# Substitutions in a nanobody designed against a Myxococcia prolyl isomerase

This site on a peptidyl-prolyl cis-trans isomerase from Myxococcia mixes aliphatic and aromatic side chains with histidines, charged groups and exposed backbone. A binder has to cover the nonpolar surface while accommodating the polar groups around it.

Target sequence: MKVESGKIVKLEYKLTKKNGELIESSSVKGPIEFVVGRGHFLPGLEAKLVGMEAGESKTFYLSPEEGFGAKDSGPTREMPKSDFPENTEFKVGARFSAKLPGGIEVYFEVIENKIDTVVVRLHHPLEGETITAEVTVLEVQEAN

Starting nanobody: EVQLVESGGGLVQAGGSLRLSCVASGIIIRLYPFAWYRQPPGNERDWVATIYNIFTGYADSVKGRFTVSRDNAKNTLYLQMNSLEPEDTATYYCWDVFGDIWGQGTLVTVSS

Folding the sequences together gives this model.
Amino acid sequence: MKVESGKIVKLEYKLTKKNGELIESSSVKGPIEFVVGRGHFLPGLEAKLVGMEAGESKTFYLSPEEGFGAKDSGPTREMPKSDFPENTEFKVGARFSAKLPGGIEVYFEVIENKIDTVVVRLHHPLEGETITAEVTVLEVQEAN
Amino acid sequence: EVQLVESGGGLVQAGGSLRLSCVASGIIIRLYPFAWYRQPPGNERDWVATIYNIFTGYADSVKGRFTVSRDNAKNTLYLQMNSLEPEDTATYYCWDVFGDIWGQGTLVTVSS
Repeated sequence: MKVESGKIVKLEYKLTKKNGELIESSSVKGPIEFVVGRGHFLPGLEAKLVGMEAGESKTFYLSPEEGFGAKDSGPTREMPKSDFPENTEFKVGARFSAKLPGGIEVYFEVIENKIDTVVVRLHHPLEGETITAEVTVLEVQEAN
Repeated sequence: EVQLVESGGGLVQAGGSLRLSCVASGIIIRLYPFAWYRQPPGNERDWVATIYNIFTGYADSVKGRFTVSRDNAKNTLYLQMNSLEPEDTATYYCWDVFGDIWGQGTLVTVSS
């Protein structure tokens, strides 16, 4: 059974930057299982998995667009100013970071300062990066 | 305007499974961080799971039992809950982290 859009795949993976720096690995987080073509994993990598079979290993090189996005391509979002520390200055171009529950860091830049809200652009820490993806397909199943 | 609607809650026996859904409108879920929280009866909201791009994080109490995922075509966030225990009984909420927007919640009751 080959990987196709709509099938369930169980995948071991290792994602690294061009310079070899580790991004994430299934050796730490365990294998990932998802329906292919639904954007659960990296969409550009999901497309490259098509045609692989259980037991198969490959290395893929992802352009920024296939990975975490081109530099400065992040979406914008309007946030309440009440969510920020007291006396925060919202100068256009100011950069902030926050840790989400679970230790996931997010970065953002002020692009518009409104009365009670601020519009920010999300900056993924890996935007603009070429990603090396080493994958092994463990299982391929029909989805129902 | 952004709206989040949770569904899929109900009564289940201990050891059972349930999948919660959070349908989003006014936002493209693949582009932003989202979280699942739960509020046990008479308690504060506790963090359950976070998803942002490929990165996920789980509270220790649910790690290995719960899986957060999404379906971008349906603009829907999921929480797959397996091996449910009575202490998982709570109202479950999805949360748009940056917009600080919560759904109205869906009740999960796990009986012994």

All structures and changes in binding described here were computed, not measured. Residues are numbered sequentially along each chain, without an antibody numbering scheme. Every substitution was in the binder, and each variant was built on and compared with the baseline, the best design up to that point.

## Y32F

Y32 in CDR1 lay against target P75, R77 and L122 and hydrogen-bonded to the backbone of target T76. By the model's reckoning, Y32F bound about as well as the baseline, which was retained. Phenylalanine lost the hydrogen bond but contacted all four residues, suggesting that the hydroxyl was dispensable.

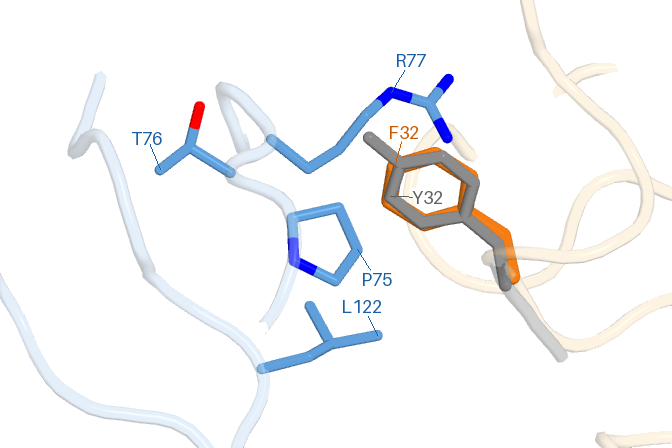
Y32F beside target P75, T76, R77 and L122, with the old side chain gray, the new one orange and target residues blue. Only one of the repeated predictions is pictured each time, with dashes for its possible hydrogen bonds; the description keeps to bonds found in a majority of the models.

## P33H+G99L

P33 in CDR1 rested on target L100, while G99 in CDR3 grazed target R77, E78 and P80. P33H+G99L greatly loosened the predicted grip. No reliable binding pose emerged, and either enlarged residue could have been responsible.

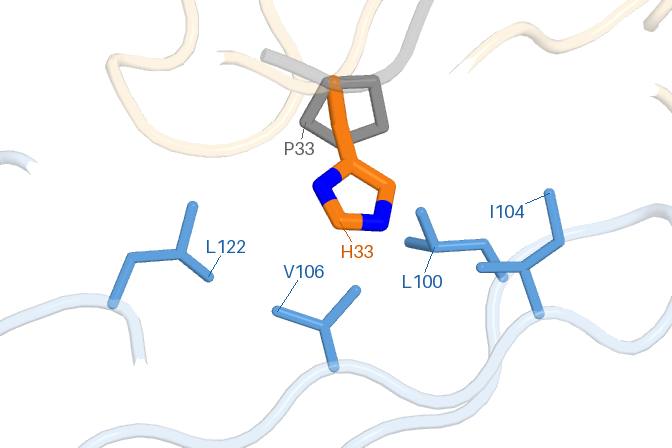
P33H with target L100, I104, V106 and L122.

## Y52W+F98N

Y52 in CDR2 contacted target I104, V106, L122 and H124, and F98 in CDR3 contacted target R77, M79, V106, F108 and L122. Predicted affinity for Y52W+F98N fell sharply. The model could not place this binder with confidence. Enlarging one ring and replacing the other with an amide may have disrupted their shared nonpolar patch.

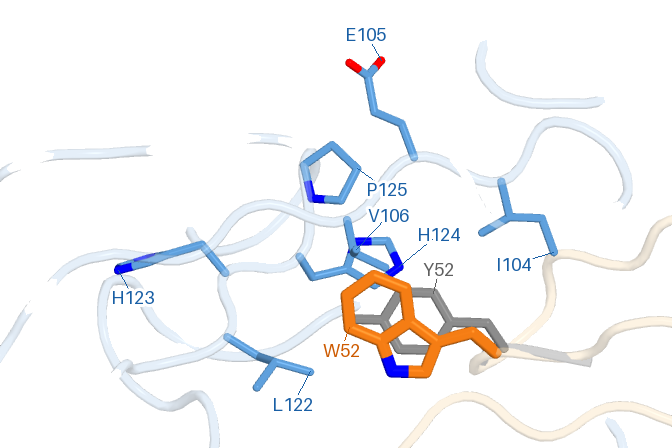
Y52W near target I104, V106, L122 and H124.

## Y52I+D100S

Y52I replaced the same tyrosine, and D100S removed a CDR3 carboxylate lying close to the like charge of target D83. Computed affinity stood below that of the baseline. Of tyrosine's partners, isoleucine reached only target I104, and serine hardly met target D83. Lost ring packing plausibly outweighed any relief of repulsion.

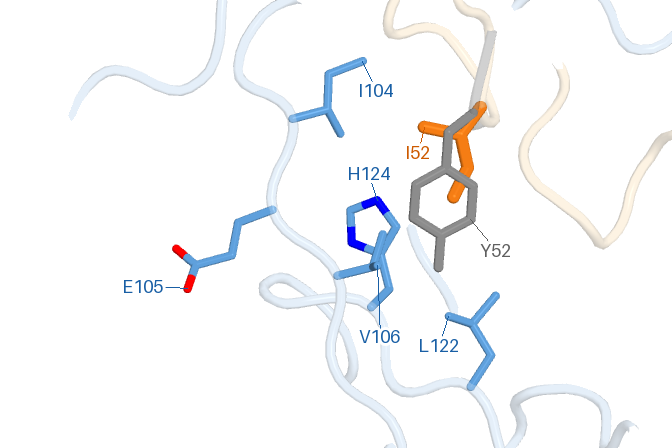
Y52I near target I104, V106, L122 and H124.

## L31K+G57E

L31 in CDR1 contacted target P75, and G57 in CDR2 only skimmed target I104. With L31K+G57E, affinity was predicted to rise, and this variant became the baseline. K31 kept the proline contact, while E57 formed a salt bridge with target K29 and lay against target G102 and I104. These additions offer an explanation, although neither substitution was tested alone.

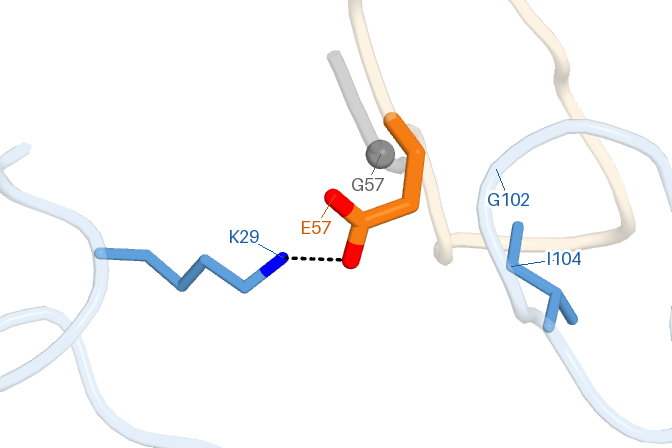
G57E with target K29, G102 and I104.

## P33K

Binder P33 still sat on target L100. Following P33K, the modelled complex showed severely impaired binding, with no dependable pose. A long, charged side chain probably suited this nonpolar spot poorly, and the loop may also have needed proline's rigidity.

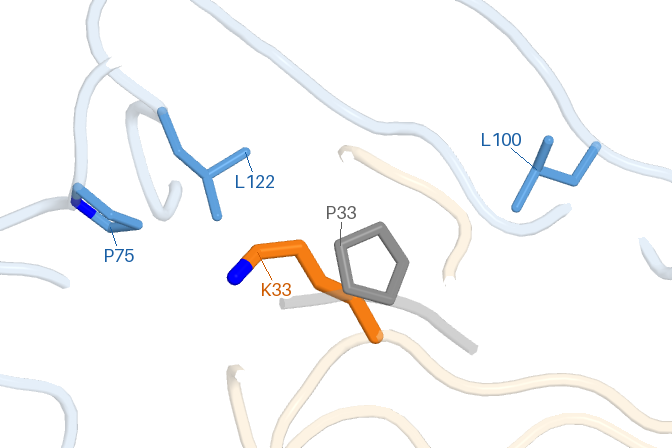
P33K with target P75, L100 and L122.

## I27E+F55W

I27 in CDR1 brushed target R77, and F55 in CDR2 contacted target I23, E24 and F68. The model rated I27E+F55W about equal to the baseline, and neither substitution was kept. E27 had no consistent partner, and W55 shifted to target I104. One aromatic contact may simply have replaced another.

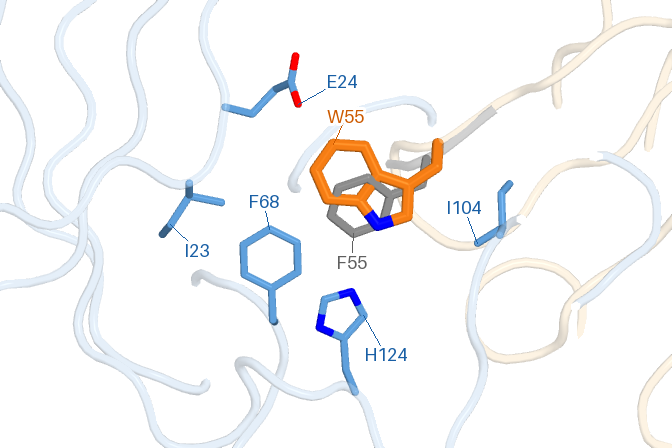
F55W with target I23, E24, F68, I104 and H124.

## P33Y

P33Y put an aromatic ring in place of the proline on target L100. The predicted grip loosened. Y33 reached target I104, V106 and L122, but binder Y32 lost its hydrogen bond, and binder Y37 and T50 lost contact with target P101 and L100, respectively. The ring apparently gained its contacts at its neighbors' expense.

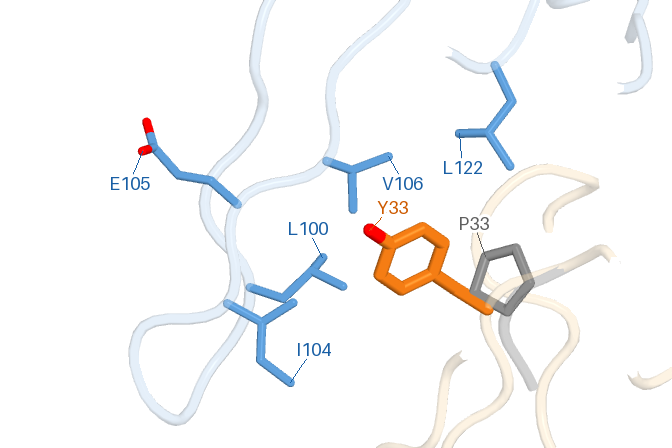
P33Y with target L100, I104, E105, V106 and L122.

## Y52F+N53D

In the baseline's CDR2, Y52 contacted target L100, V106, L122 and H124, and N53 contacted target F68. Predicted affinity for Y52F+N53D went up, and the pair was carried forward. F52 retained all four partners, while D53 kept target F68 and added a hydrogen bond to target H124. A carboxylate may suit that histidine, and a ring without a hydroxyl the nonpolar patch, but their contributions were not separated.

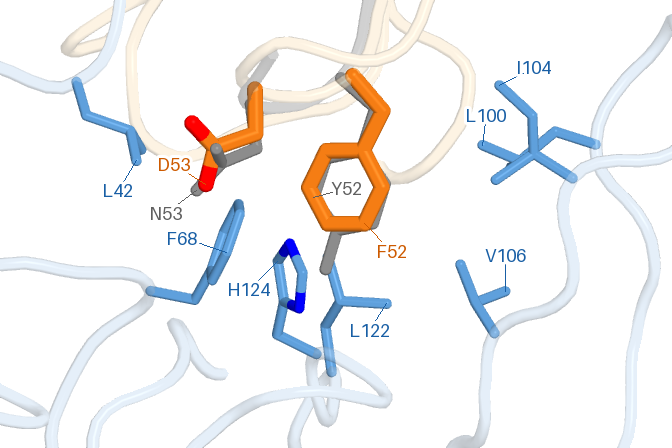
Y52F+N53D with target L42, F68, L100, I104, V106, L122 and H124.

## F52S+G99P

Binder F52 covered target L100, V106, L122 and H124, whereas binder G99 scarcely reached target R77. Computed affinity after F52S+G99P lay far below the baseline's. No convincing pose was found. Serine could have left the patch uncovered, proline could have distorted CDR3, or both.

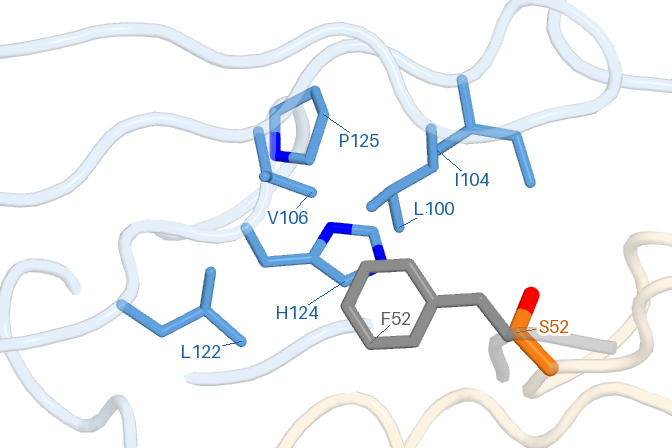
F52S near target L100, V106, L122 and H124.

## D53Q+F55K

Binder D53 contacted target F68 and hydrogen-bonded to target H124, while binder F55 lay against target I23, E24, F68 and L126. A binder carrying D53Q+F55K was expected to lose affinity. Q53 only grazed target H40 and H124, and K55 contacted only target I104. Losing both the hydrogen bond and the aromatic packing probably accounted for the decline.

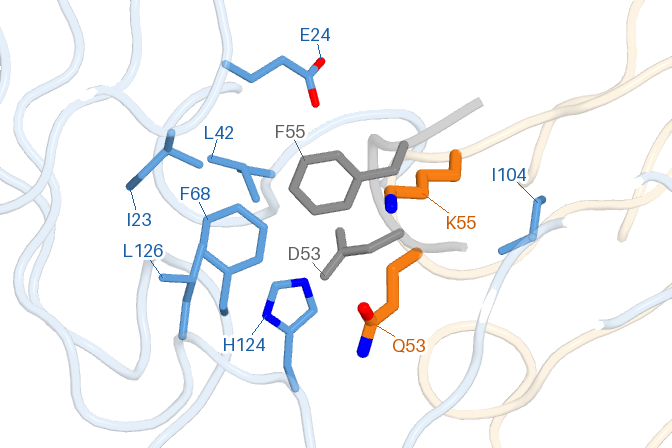
D53Q+F55K with target I23, E24, F68, H124 and L126.

## P33F+D53R

Binder P33 now touched target L100 and L122, and binder D53 engaged target F68 and H124. Following P33F+D53R, predicted binding was greatly impaired. F33 added target V106, and R53 traded the histidine for a hydrogen bond to the backbone of target F68. Binder W95 and V97 both lost target P101, suggesting that the bulkier pair disturbed the surrounding fit.

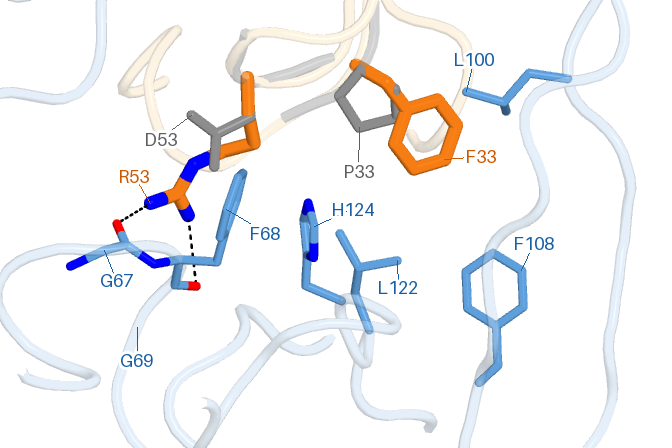
P33F+D53R with target F68, L100, L122 and H124.

## I54E

I54 in CDR2 nestled against target F41, L42 and F68. By the model's estimate, I54E was a much weaker binder than the baseline. Glutamate hydrogen-bonded to target H124 but lost target F41 and L42. One hydrogen bond apparently could not repay the cost of placing a charge in this hydrophobic cluster.

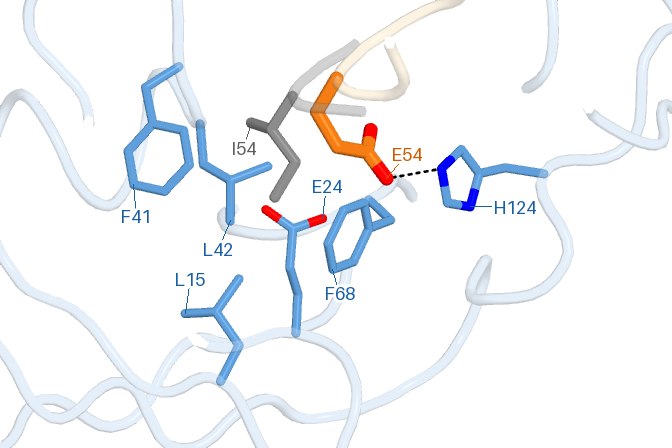
I54E with target F41, L42, F68 and H124.

## T50S

T50 in CDR2 contacted target L100 and hydrogen-bonded to the backbone of target P101. T50S loosened the computed grip. Serine kept both interactions, but binder P33, F52 and W95 lost contact with target L122, L100 and P101, respectively. Threonine's methyl group may have supported the packing around it.

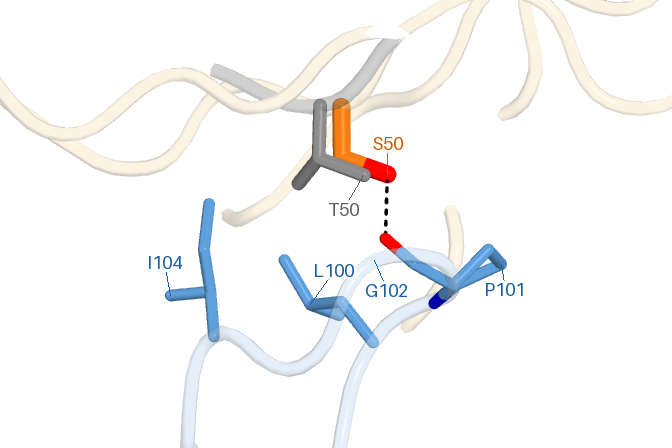
T50S with target L100, P101, G102 and I104.

## G99L

Binder G99 made only marginal contact with target R77. Predicted affinity for G99L increased, making it the new baseline. Leucine packed against the arginine, probably along its aliphatic stem, and binder R30 gained a hydrogen bond to the backbone of target G67. In hindsight, P33H was the likelier cause of the P33H+G99L loss, although the background differed.

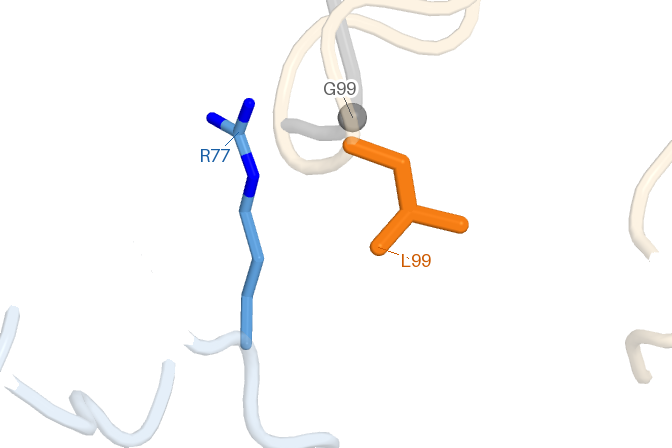
G99L with target R77.

## D53G+D100G

Binder D53 met target F68 and H124, while binder D100 lay just within reach of target R77. Modelled affinity after D53G+D100G stood below the baseline's. G53 had no persistent contact, G100 remained peripheral, and binder R30 lost its hydrogen bond. The missing interactions at position 53 were the more evident explanation, though added flexibility may have contributed.

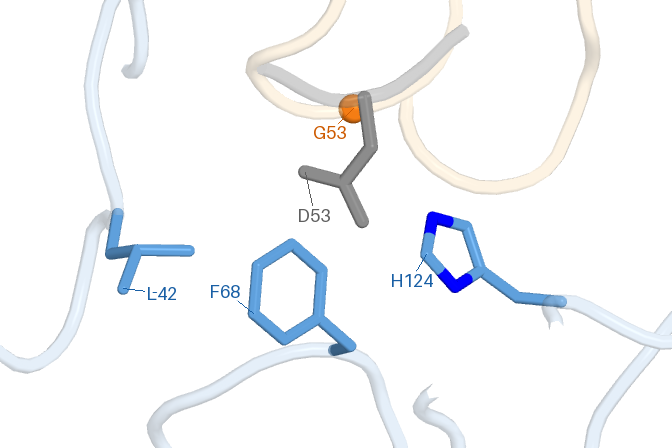
D53G with target L42, F68 and H124.

## F52T+D100W

Binder F52 still covered target L100, V106, L122 and H124, and binder D100 skirted target R77. With F52T+D100W, affinity was predicted to drop steeply. The pose was too uncertain to assign contacts. The result fitted a need for a six-membered ring at position 52, but the tryptophan could also have interfered.

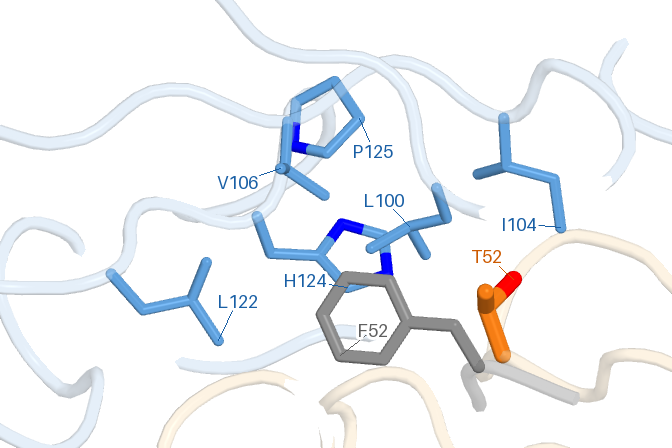
F52T, laid onto the earlier design's pose, near target L100, V106, L122 and H124.

## V97I

V97 in CDR3 contacted target L100 and P101. Following V97I, computed binding was essentially unchanged, and valine was retained. Isoleucine kept target L100 but lost target P101, so the extra carbon seemed to offer no advantage.

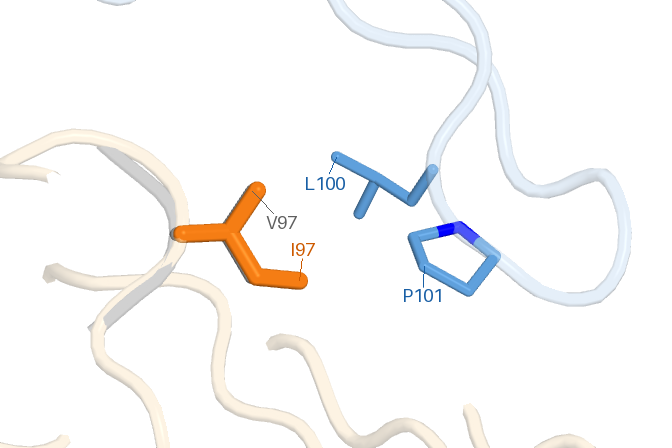
V97I with target L100 and P101.

## Final design

The best design combined L31K, Y52F, N53D, G57E and G99L. It had a confidently modelled interface and was predicted to bind far better than the starting nanobody.

Final sequence: EVQLVESGGGLVQAGGSLRLSCVASGIIIRKYPFAWYRQPPGNERDWVATIFDIFTEYADSVKGRFTVSRDNAKNTLYLQMNSLEPEDTATYYCWDVFLDIWGQGTLVTVSS

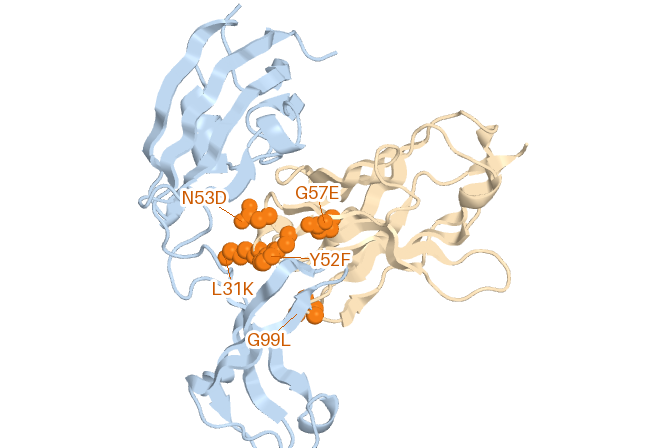
The final complex, with the target pale blue, the binder pale orange and side chains that differ from the start as orange spheres.

## What the predictions favor at this site

The predictions favored close nonpolar packing over target L100, V106 and L122, supplied by binder P33, T50 and F52. Proline outperformed every replacement at position 33, and threonine outperformed serine at 50. Position 52 did best with phenylalanine or tyrosine, although all its substitutions came in pairs. Binder F98 covered the adjoining surface around target F108, V120 and L122, and leucine at 99 improved on glycine beside target R77.

At target F41, L42 and F68, the model preferred hydrophobic I54 to glutamate, with an aromatic residue alongside at 55. Acidic side chains were favored where they had suitable partners: binder D53 at target H124, and binder E57 near target K29, though that salt bridge was absent from the final model.

The predictions argued against bulk or charge at position 33, loss of the ring at 52 and a carboxylate at 54. New contacts were no guarantee of better predicted binding when they displaced existing packing.